User: The target is the transcriptional regulator MraZ from an Oscillospiraceae bacterium: MVATLLYGGYQHNIDKKGRLAIPSKLREQLGESFMICRGIYGKRCLCVYSTENWNNLVSAIGSLPNAKASVVKRFLYDGAFEVSFDSQGRILIPSTLREYANLDVEAHIIGMDTNLEIWNKELWDEENARYSPESVAEIVETLDF

The starting design is an antibody Fv: VH: EVQLQESGPSLVKPSQTLSLTCSVTGDSITSDDWSWIRKFPGNKLEYMGYIYIDDDAAYHPSLKSRISITRDTSKNQYYLQLNSVTTEDTATYYCASFLGRVWGAGTTVTVSS VL: DIVLTQSPATLSVTPGDSVSLSCRASQSVGLRLHWYQQKSHESPRLLIKYMSIRESGIPSRFSGSGSGTDFTLSINSVETEDFGMYFCQQRNLDSTTFGGGTKLEIK

Backbone model:
């Protein structure tokens, strides 16, 4: 049995109504209803979590001291929406989230194991330009596998 | 290489409909979103609207009642139709990709009686 | 409507000078602020996208900075081919507007 992780990079356009088609491979892992929110790692992207992975994230935040947990929860929950696919496999991205991530037309969608990220395509390319194959190899060299 | 070229009349009478064509070469019209922009005498630019890859269009609110942007994928062209023109519509009209990477050369349209 | 106000309207400089052109938005546009150059008898040319990203082929003497409502296009050591009109633009799915422009001219 192969574990069903979110992976792959895709480029799709957001339509005039703010809808973004999610690749069918990723849709299978998200289920019928799932969560979209602001990215929590200091980058202006969006994150999408299945209900199960959302619950795991919320549980992990609960292990923080109460003051720190509250800071993370306020940031996460104030921008969190429950969404679902339309008949064509598209999600409607709320306008406040599009503003946060500077999304207009071109989007990059990437699976990240337990969630997927949605980036402005140009900002994605700039972020990736910071890391060479050599710099990635240096990080990997610290691993034992 | 993607290229855009505007075509249409250079003179239109008031109250008539201005119709322009943008011909796209080097890319399929269905692979991007495409816009119309105009430059007035006095160097002011106005974004008129665009057409999405799924044939829906979005328009500047001030033009919404009299503008139409459509396309014909078999000809790889998209179109501007502006109804009920006045002398205030005299401008150089450009077609461009939505993100502004590619522009046509522009076509000057004068509205006068 | 989001209004973009560019200043100054005209900027007269000598080649070799460094200049800054201002664009102020009436409300926040995030990073979705772009800069165009238009020389006489030419179509507009995209210079800077998403506030600070140079379009391919644009010389490094052009740079963009700012945040939210206040944006700057900087030209380090102006060259003779740089004279012309400069426009800022904001765009999103609902609204796209241009600033009124700044004319960069030789002193």
């Amino acid at each position: 049995m192969v574990a069903t992780l979110l992976y792959g990079g895709y480029q799709h356009n957001i339509d005039k109504k703010g809808r973004l088609a999610i690749p069918s491979k990723l849709r299978e892992q998200l289920g019928e209803s799932f969560m979209i929110c602001r990215g929590i790692y200091g980058k202006r992207c969006l994150c999408v979590y299945s209900t199960e992975n959302w619950n795991n994230l919320v549980s992990a935040i609960g292990s923080l001291p109460n003051a720190k947990a509250s800071v993370v929860k306020r940031f996460l929950y104030d921008g969190a929406f429950e969404v679902s696919f339309d008949s064509q496999g598209r999600i409607l991205i709320p306008s406040t989230l599009r503003e946060y991530a500077n999304l207009d037309v071109e989007a990059h969608i990437i699976g990240m194991d337990t969630n997927l990220e949605i980036w402005n395509k140009e900002l994605w390319d700039e972020e990736n330009a910071r890391y060479s194959p050599e710099s990635v190899a240096e990080i990997v060299e610290t691993l034992d596998f | 290489e993607v290229q855009l070229q505007e075509s249409g009349p250079s003179l239109v009478k008031p109250s008539q409909t201005l119709s322009l064509t943008c011909s796209v070469t080097g890319d399929s019209i269905t692979s991007d979103d495409w816009s119309w922009i105009r430059k007035f005498p006095g160097n002011k630019l106005e974004y008129m609207g665009y057409i999405y890859i799924d044939d829906d269009a979005a328009y500047h609110p001030s033009l919404k009642s009299r503008i139409s942007i459509t396309r014909d994928t078999s000809k790889n062209q998209y179109y501007l139709q502006l109804n009920s023109v006045t002398t205030e519509d005299t401008a150089t009209y450009y077609c461009a990709s939505f993100l502004g990477r590619v522009w046509g050369a522009g076509t000057t349209v004068t509205v006068s009686s | 409507d989001i209004v973009l106000t560019q200043s100054p309207a005209t900027l007269s400089v000598t080649p070799g000078d460094s200049v800054s052109l201002s664009c102020r938005a009436s409300q926040s546009v995030g990073l979705r602020l772009h800069w165009y150059q238009q020389k006489s008898h030419e179509s507009p040319r995209l210079l800077i996208k998403y506030m600070s990203i140079r379009e391919s082929g644009i010389p490094s003497r052009f740079s963009g900075s700012g945040s939210g409502t206040d944006f700057t296009l900087s030209i380090n050591s102006v060259e003779t081919e740089d004279f012309g009109m400069y426009f800022c633009q904001q765009r999103n799915l609902d609204s796209t507007t241009f600033g009124g422009g700044t004319k960069l001219e030789i002193k």

Where does it sit?

Expert: The structures and outcomes here are all computed, and none rests on a binding measurement. Numbering is sequential along each chain; H: and L: mark heavy and light chain residues, and target residues have no prefix.

The site is largely acidic. The light chain covers the loop around Asn102 and Asp104 and nearby helices, with L:Arg32 forming a salt bridge to Glu99 and L:Lys49 another to Glu122. In the heavy chain, CDR-H3 meets Val105, Glu106 and Glu122, while CDR-H2 engages Asp15 and Lys16. This design is our first reference.

User: I'm tempted to drop L:L93E with L:D94V from the panel. Would that mean missing a better binder?

Expert: No, drop it; predicted binding declines sharply. In CDR-L3, L:Leu93 rests against Asp15, Arg98 and Asp104, while L:Asp94 has no consistent contact. The mutant has no reliable pose. A glutamate near two aspartates may be repelled, but the two mutations cannot be separated.

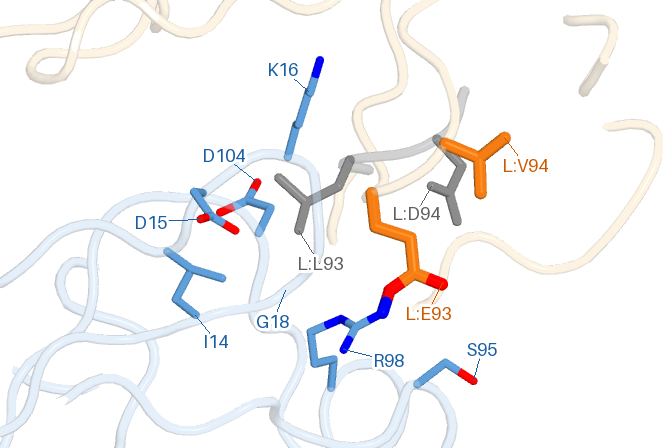
L:L93E and L:D94V near Asp15, Arg98 and Asp104, with old side chains gray, new ones orange and target residues blue. Only one of the repeated predictions is pictured each time, with dashes for its possible hydrogen bonds; the discussion ignores those that don't recur across predictions.

User: Is L:K49E with L:R91Y an improvement over the reference?

Expert: No, it's predicted to be a large step backward. Framework residue L:Lys49 pairs with Glu122, and L:Arg91 in CDR-L3 grazes Asp104. The mutant cannot be placed with confidence. Removing two positive charges and adding a negative one probably suits this acidic surface poorly.

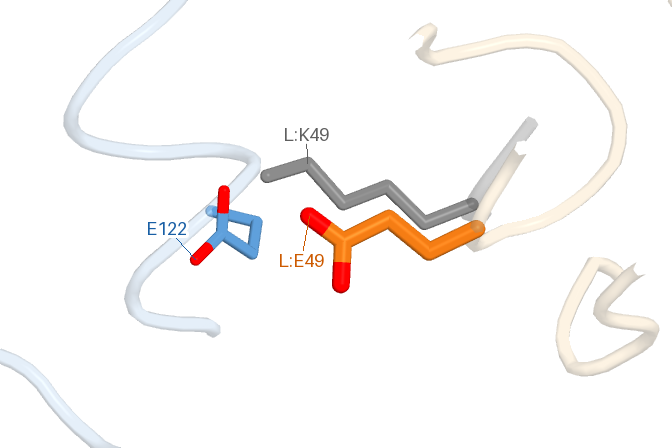
L:K49E beside target Glu122.

User: Quick sanity check on H:Y52K: gain, loss, or wash?

Expert: A heavy predicted loss. The ring of H:Tyr52, in CDR-H2, lies against Asp15 and Lys16, and with lysine no dependable pose emerges. Lysine could in principle pair with Asp15, but it lacks the flat packing surface and may repel Lys16.

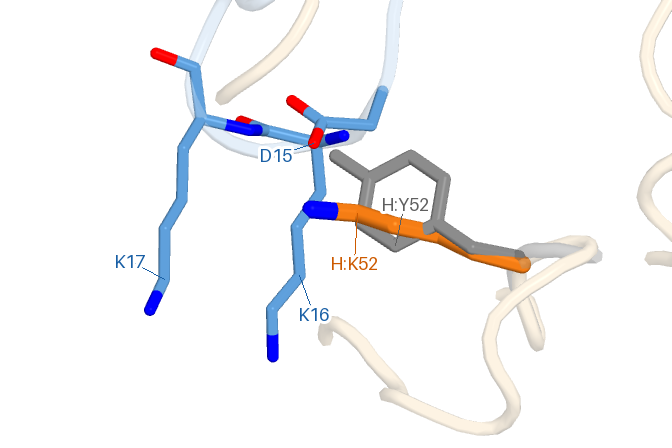
H:Y52K laid onto the reference pose, near Asp15, Lys16 and Lys17.

User: I only have budget for mutants that improve binding. Does L:Y50P qualify?

Expert: It doesn't; modelled binding goes far down. L:Tyr50 in CDR-L2 hydrogen-bonds to Asp104 and Asn120 and packs against both, as well as Glu122. The mutant's placement is uncertain. Proline has neither the reach nor the hydroxyl, and it may also distort the loop.

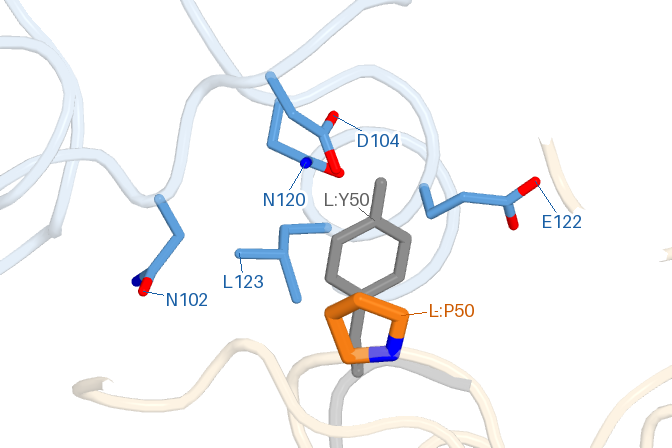
L:Y50P laid onto the reference pose, near Asp104, Asn120 and Glu122.

User: Predict the direction in which H:D54L shifts affinity.

Expert: Downward; predicted affinity drops steeply. H:Asp54 in CDR-H2 has no lasting contact with the target, yet the mutant lacks a credible pose. The contacts don't explain this, though the aspartate might help shape its loop.

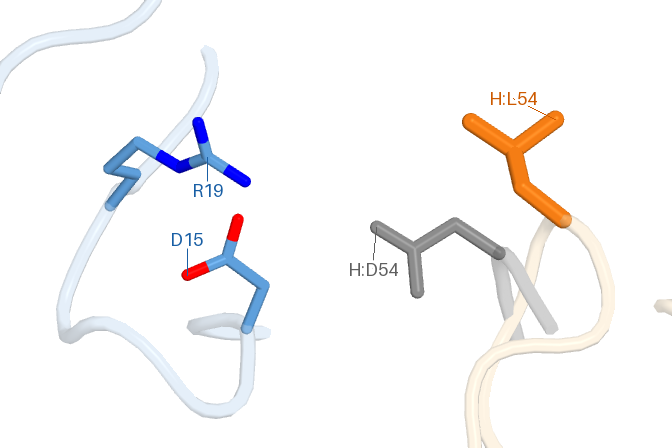
H:D54L with target Asp15 and Arg19.

User: Would I miss a better binder by skipping L:R32Y with L:Y50Q?

Expert: No, skip it; binding is expected to fall a long way. L:Arg32 in CDR-L1 pairs with Glu99 and leans on Asn102 and Asp104, while L:Tyr50 bonds to Asp104 and Asn120. No trustworthy pose remains. Tyrosine cannot make the salt bridge and glutamine has no ring, so either change could be responsible.

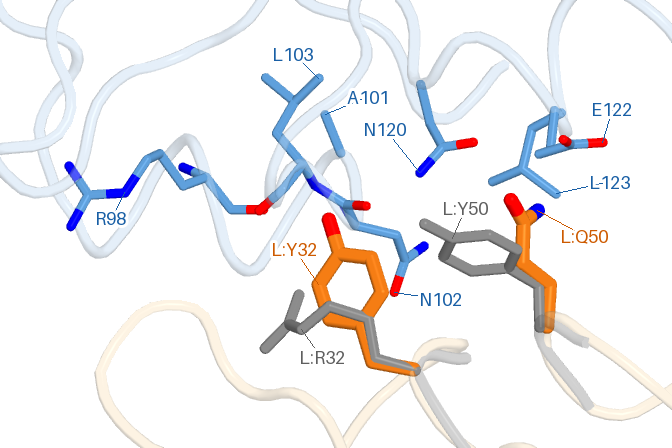
L:R32Y and L:Y50Q laid onto the reference pose, near Asn102, Asn120 and Glu122.

User: Does H:D54Q with L:G30Y improve on the reference?

Expert: No, it's a major step backward in the predictions. H:Asp54 has no steady partner, and L:Gly30 in CDR-L1 only brushes Asn102. The mutant has no well-defined pose. Tyrosine might crowd the site, but replacing H:Asp54 has already been costly once, so the cause stays open.

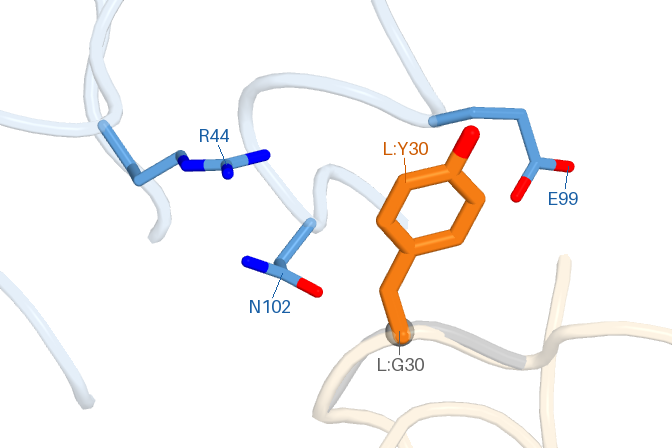
L:G30Y near Arg44, Glu99 and Asn102.

User: And L:L93I: gain, loss, or wash?

Expert: A wash, as modelled. Leucine touches Asp15, Arg98 and Asp104; isoleucine keeps Asp104 and trades the others for Lys16. Elsewhere, H:Asp33 gains a hydrogen bond to Asn13. The position seems to accept a similar hydrophobic side chain, and the reference stays unchanged.

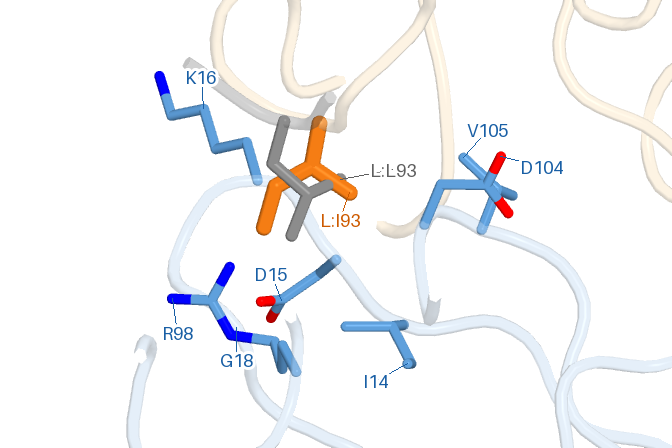
L:L93I among Asp15, Lys16, Arg98 and Asp104.

User: Does L:G30T earn a place in my budget?

Expert: It doesn't; predicted binding goes down severely. Glycine makes only glancing contact with Asn102, and the threonine mutant has no convincing pose. That contact explains little. Perhaps a side chain that branches so close to the backbone fits this part of the loop badly.

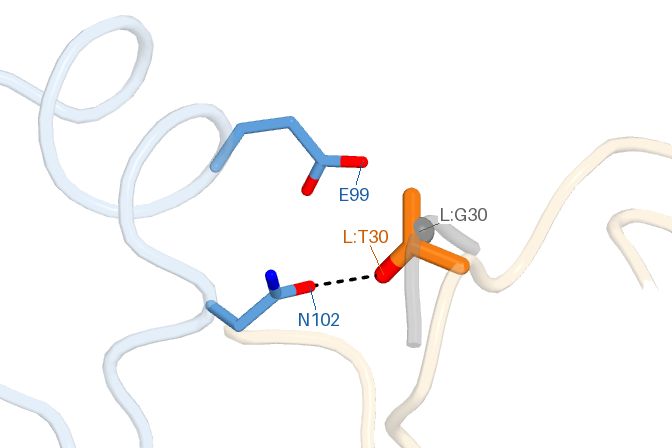
L:G30T near Glu99 and Asn102.

User: Which way does H:D33Y shift affinity?

Expert: Upward; predicted affinity rises strongly. H:Asp33 in CDR-H1 scarcely reaches Asn13 and Val105. Tyrosine hydrogen-bonds to the backbone of Ile14 and packs against Val105, while L:Leu93 trades Arg98 for Val105. The longer side chain probably spans a gap, offering its ring to the valine and its hydroxyl to the backbone. This mutant becomes the reference.

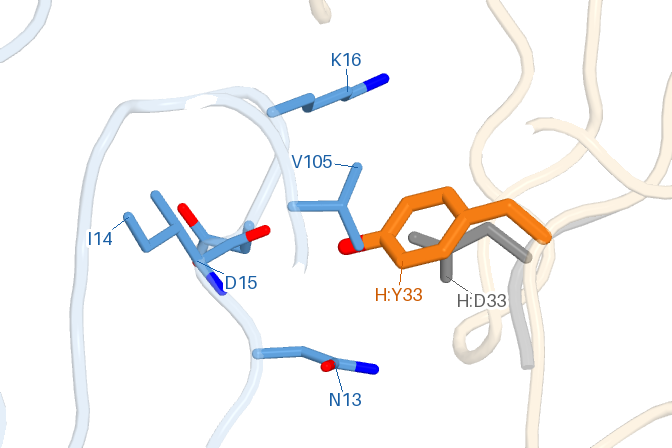
H:D33Y near Asn13, Ile14 and Val105.

User: I'm tempted to drop H:A57P with L:G30N. Would I miss a better binder?

Expert: Yes, keep it; it is predicted to bind better. H:Ala57 in CDR-H2 hardly touches Lys16 in the current reference, whereas proline makes a backbone hydrogen bond to it. Where glycine just skimmed Asn102, L:Asn30 packs against it and hydrogen-bonds to both Asn102 and the Glu99 backbone.

Nearby, H:Tyr33 adds a bond to the Lys16 backbone, H:Leu99 reaches Val105, L:Arg32 swaps packing on Asn102 for a hydrogen bond, and L:Leu93 leaves Asp15. Proline may steady its loop, and asparagine's small amide may fit where threonine and tyrosine do not, but neither can take sole credit. Both join H:D33Y in the reference.

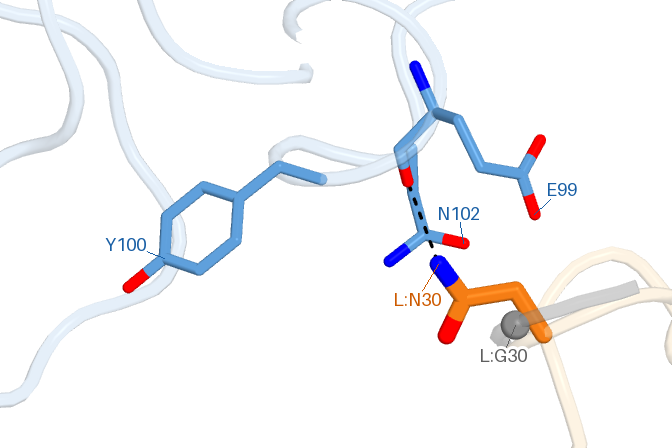
L:G30N beside Glu99, Tyr100 and Asn102.

User: Is H:Y33W with L:D94E an improvement?

Expert: No, it's a predicted step backward. Tryptophan keeps Val105 and packs against Asn13, but loses tyrosine's bonds to the Ile14 and Lys16 backbone. Position L:94 exchanges a faint contact with Lys16 for one with Arg98, and L:Arg32 regains packing on Asn102. The missing hydroxyl is the likelier cause, though it isn't isolated.

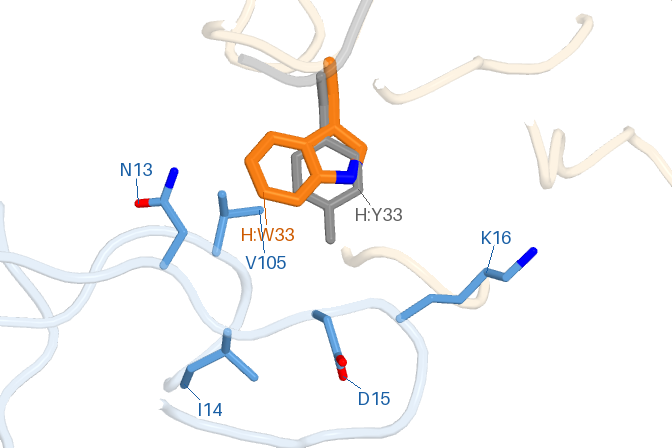
H:Y33W near Asn13, Ile14, Lys16 and Val105.

User: Quick check on H:Y50H with L:Y50F: gain, loss, or wash?

Expert: A large computed loss. H:Tyr50 in CDR-H2 only grazes Lys16, and histidine makes no steady contact. L:Phe50 still packs against Asn120 and Glu122, but loses the hydrogen bonds and all contact with Asp104. L:Arg32 also loses its Asn102 bond and Asp104 packing. This points to the light chain hydroxyl, although the histidine may contribute.

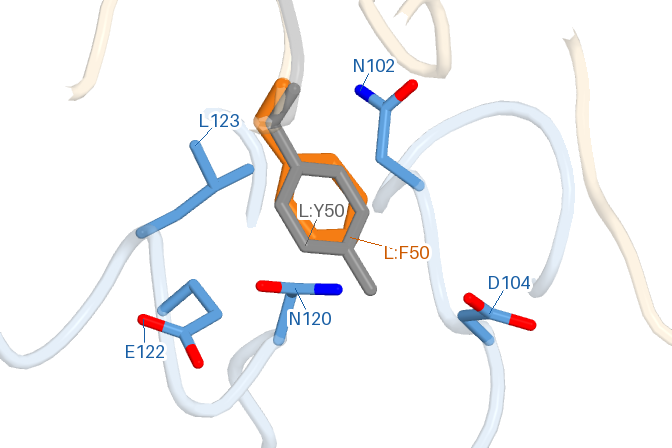
L:Y50F near Asp104, Asn120 and Glu122.

User: Does L:Y50N qualify for the budget?

Expert: It doesn't; binding is expected to go down sharply. Asparagine hydrogen-bonds to Glu122 but gives up tyrosine's contacts with Asp104 and Asn120. L:Asn30 loses its grip on Asn102, as does the L:Leu31 backbone. H:Ser31 gains a backbone bond to Asn13, and L:Arg32 picks up Asn102 packing and a bond to the Leu103 backbone, without making up the difference. Asparagine is probably too short to replace the ring.

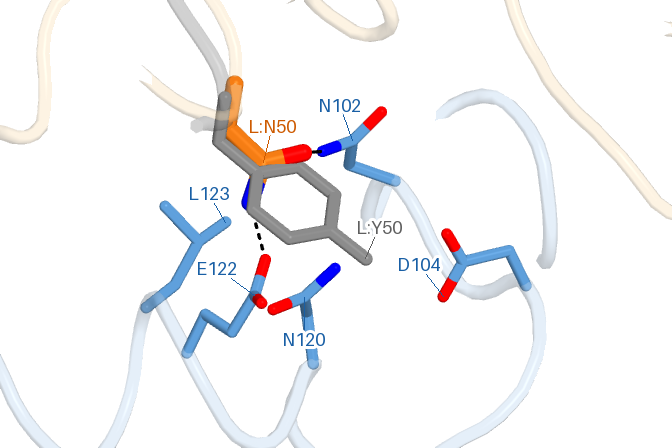
L:Y50N with Asn102, Asp104, Asn120 and Glu122.

User: Predict the direction for L:K49L with L:R91S.

Expert: Downward; modelled affinity drops a great deal. Leucine still touches Glu122 but cannot keep lysine's salt bridge. Serine hydrogen-bonds to Asp104, which arginine barely reached. L:Arg32 and L:Leu93 gain packing on Asn102 and Asp104 respectively, but H:Leu99 comes away from Val105 and Glu106. As with the earlier pair at these positions, lost positive charge is a plausible cause, and neither mutation is tested alone.

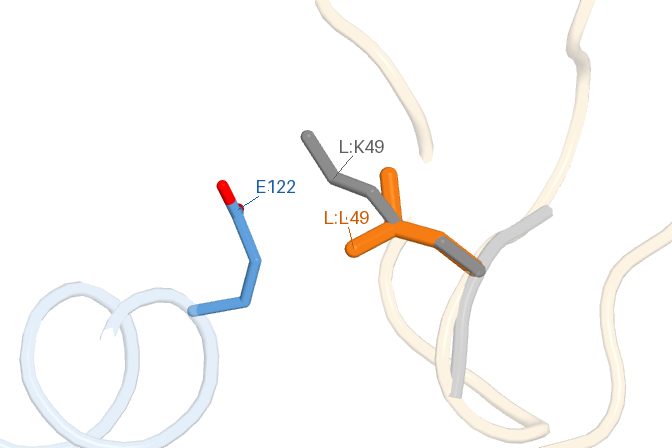
L:K49L next to Glu122.

User: If I drop L:Y50R, do I miss a better binder?

Expert: No, drop it; predicted binding declines steeply. Arginine keeps packing against Asn120 and Glu122, forms salt bridges with Asp104 and Glu122, and bonds to the Asn102 backbone. However, tyrosine's Asn120 bond and Asp104 packing disappear. L:Asn30 stops packing on Asn102, and L:Arg32 loses its Asn102 bond and Asp104 packing. Matching the charge apparently cannot replace the fit of a rigid ring with a hydroxyl.

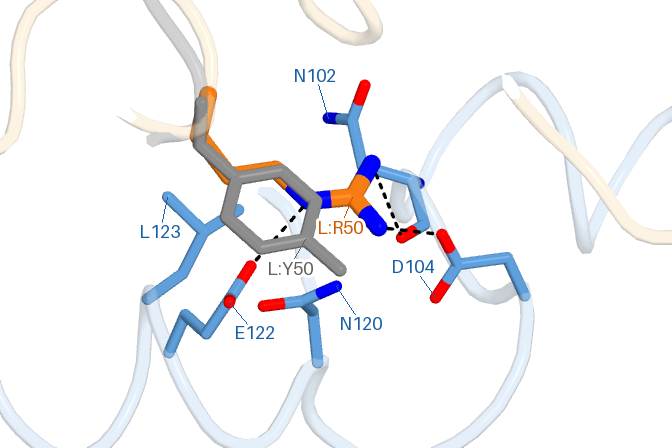
L:Y50R among Asn102, Asp104, Asn120 and Glu122.

User: Which design comes out best overall?

Expert: The one carrying H:D33Y, H:A57P and L:G30N. It has a confidently modelled interface and is predicted to bind far better than the start: VH: EVQLQESGPSLVKPSQTLSLTCSVTGDSITSDYWSWIRKFPGNKLEYMGYIYIDDDPAYHPSLKSRISITRDTSKNQYYLQLNSVTTEDTATYYCASFLGRVWGAGTTVTVSS VL: DIVLTQSPATLSVTPGDSVSLSCRASQSVNLRLHWYQQKSHESPRLLIKYMSIRESGIPSRFSGSGSGTDFTLSINSVETEDFGMYFCQQRNLDSTTFGGGTKLEIK

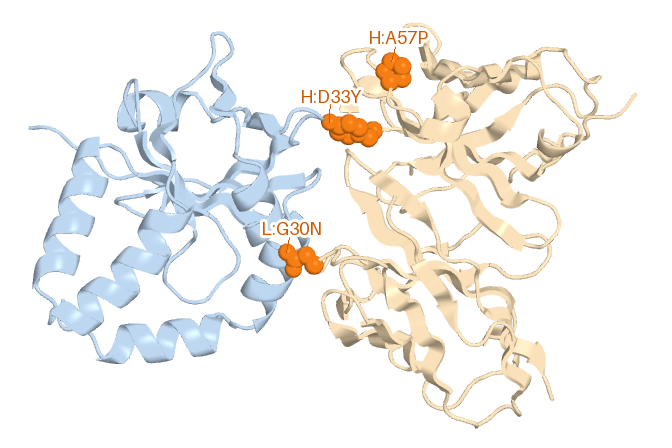
The final complex, with the target pale blue, the binder pale orange and side chains that differ from the start as orange spheres.

User: So what does this target want from a binder?

Expert: The predictions favor tyrosines that both pack and hydrogen-bond: H:Tyr33 between Val105 and the backbone of Ile14 and Lys16, and L:Tyr50 against Asp104, Asn120 and Glu122. They favor keeping positive charges opposite the glutamates, with L:Arg32 at Glu99, L:Lys49 at Glu122, and H:Arg101 at Glu106 and Glu122, though that last residue is never varied.

Val105 is met by hydrophobic side chains at H:Phe98, H:Leu99 and L:Leu93. Around Lys16, the preferred design keeps the ring of H:Tyr52 and a salt bridge from H:Asp56. H:Pro57 there and the small amide of L:Asn30 by Asn102 are favored as a pair.

The predictions argue against replacing those tyrosines, even with another aromatic or a complementary charge, and against stripping positive charge from the light chain or adding acid beside the target's acids. They also disfavor threonine at L:30 and replacing H:Asp54, a reminder that a residue with little or no contact is not necessarily free to change.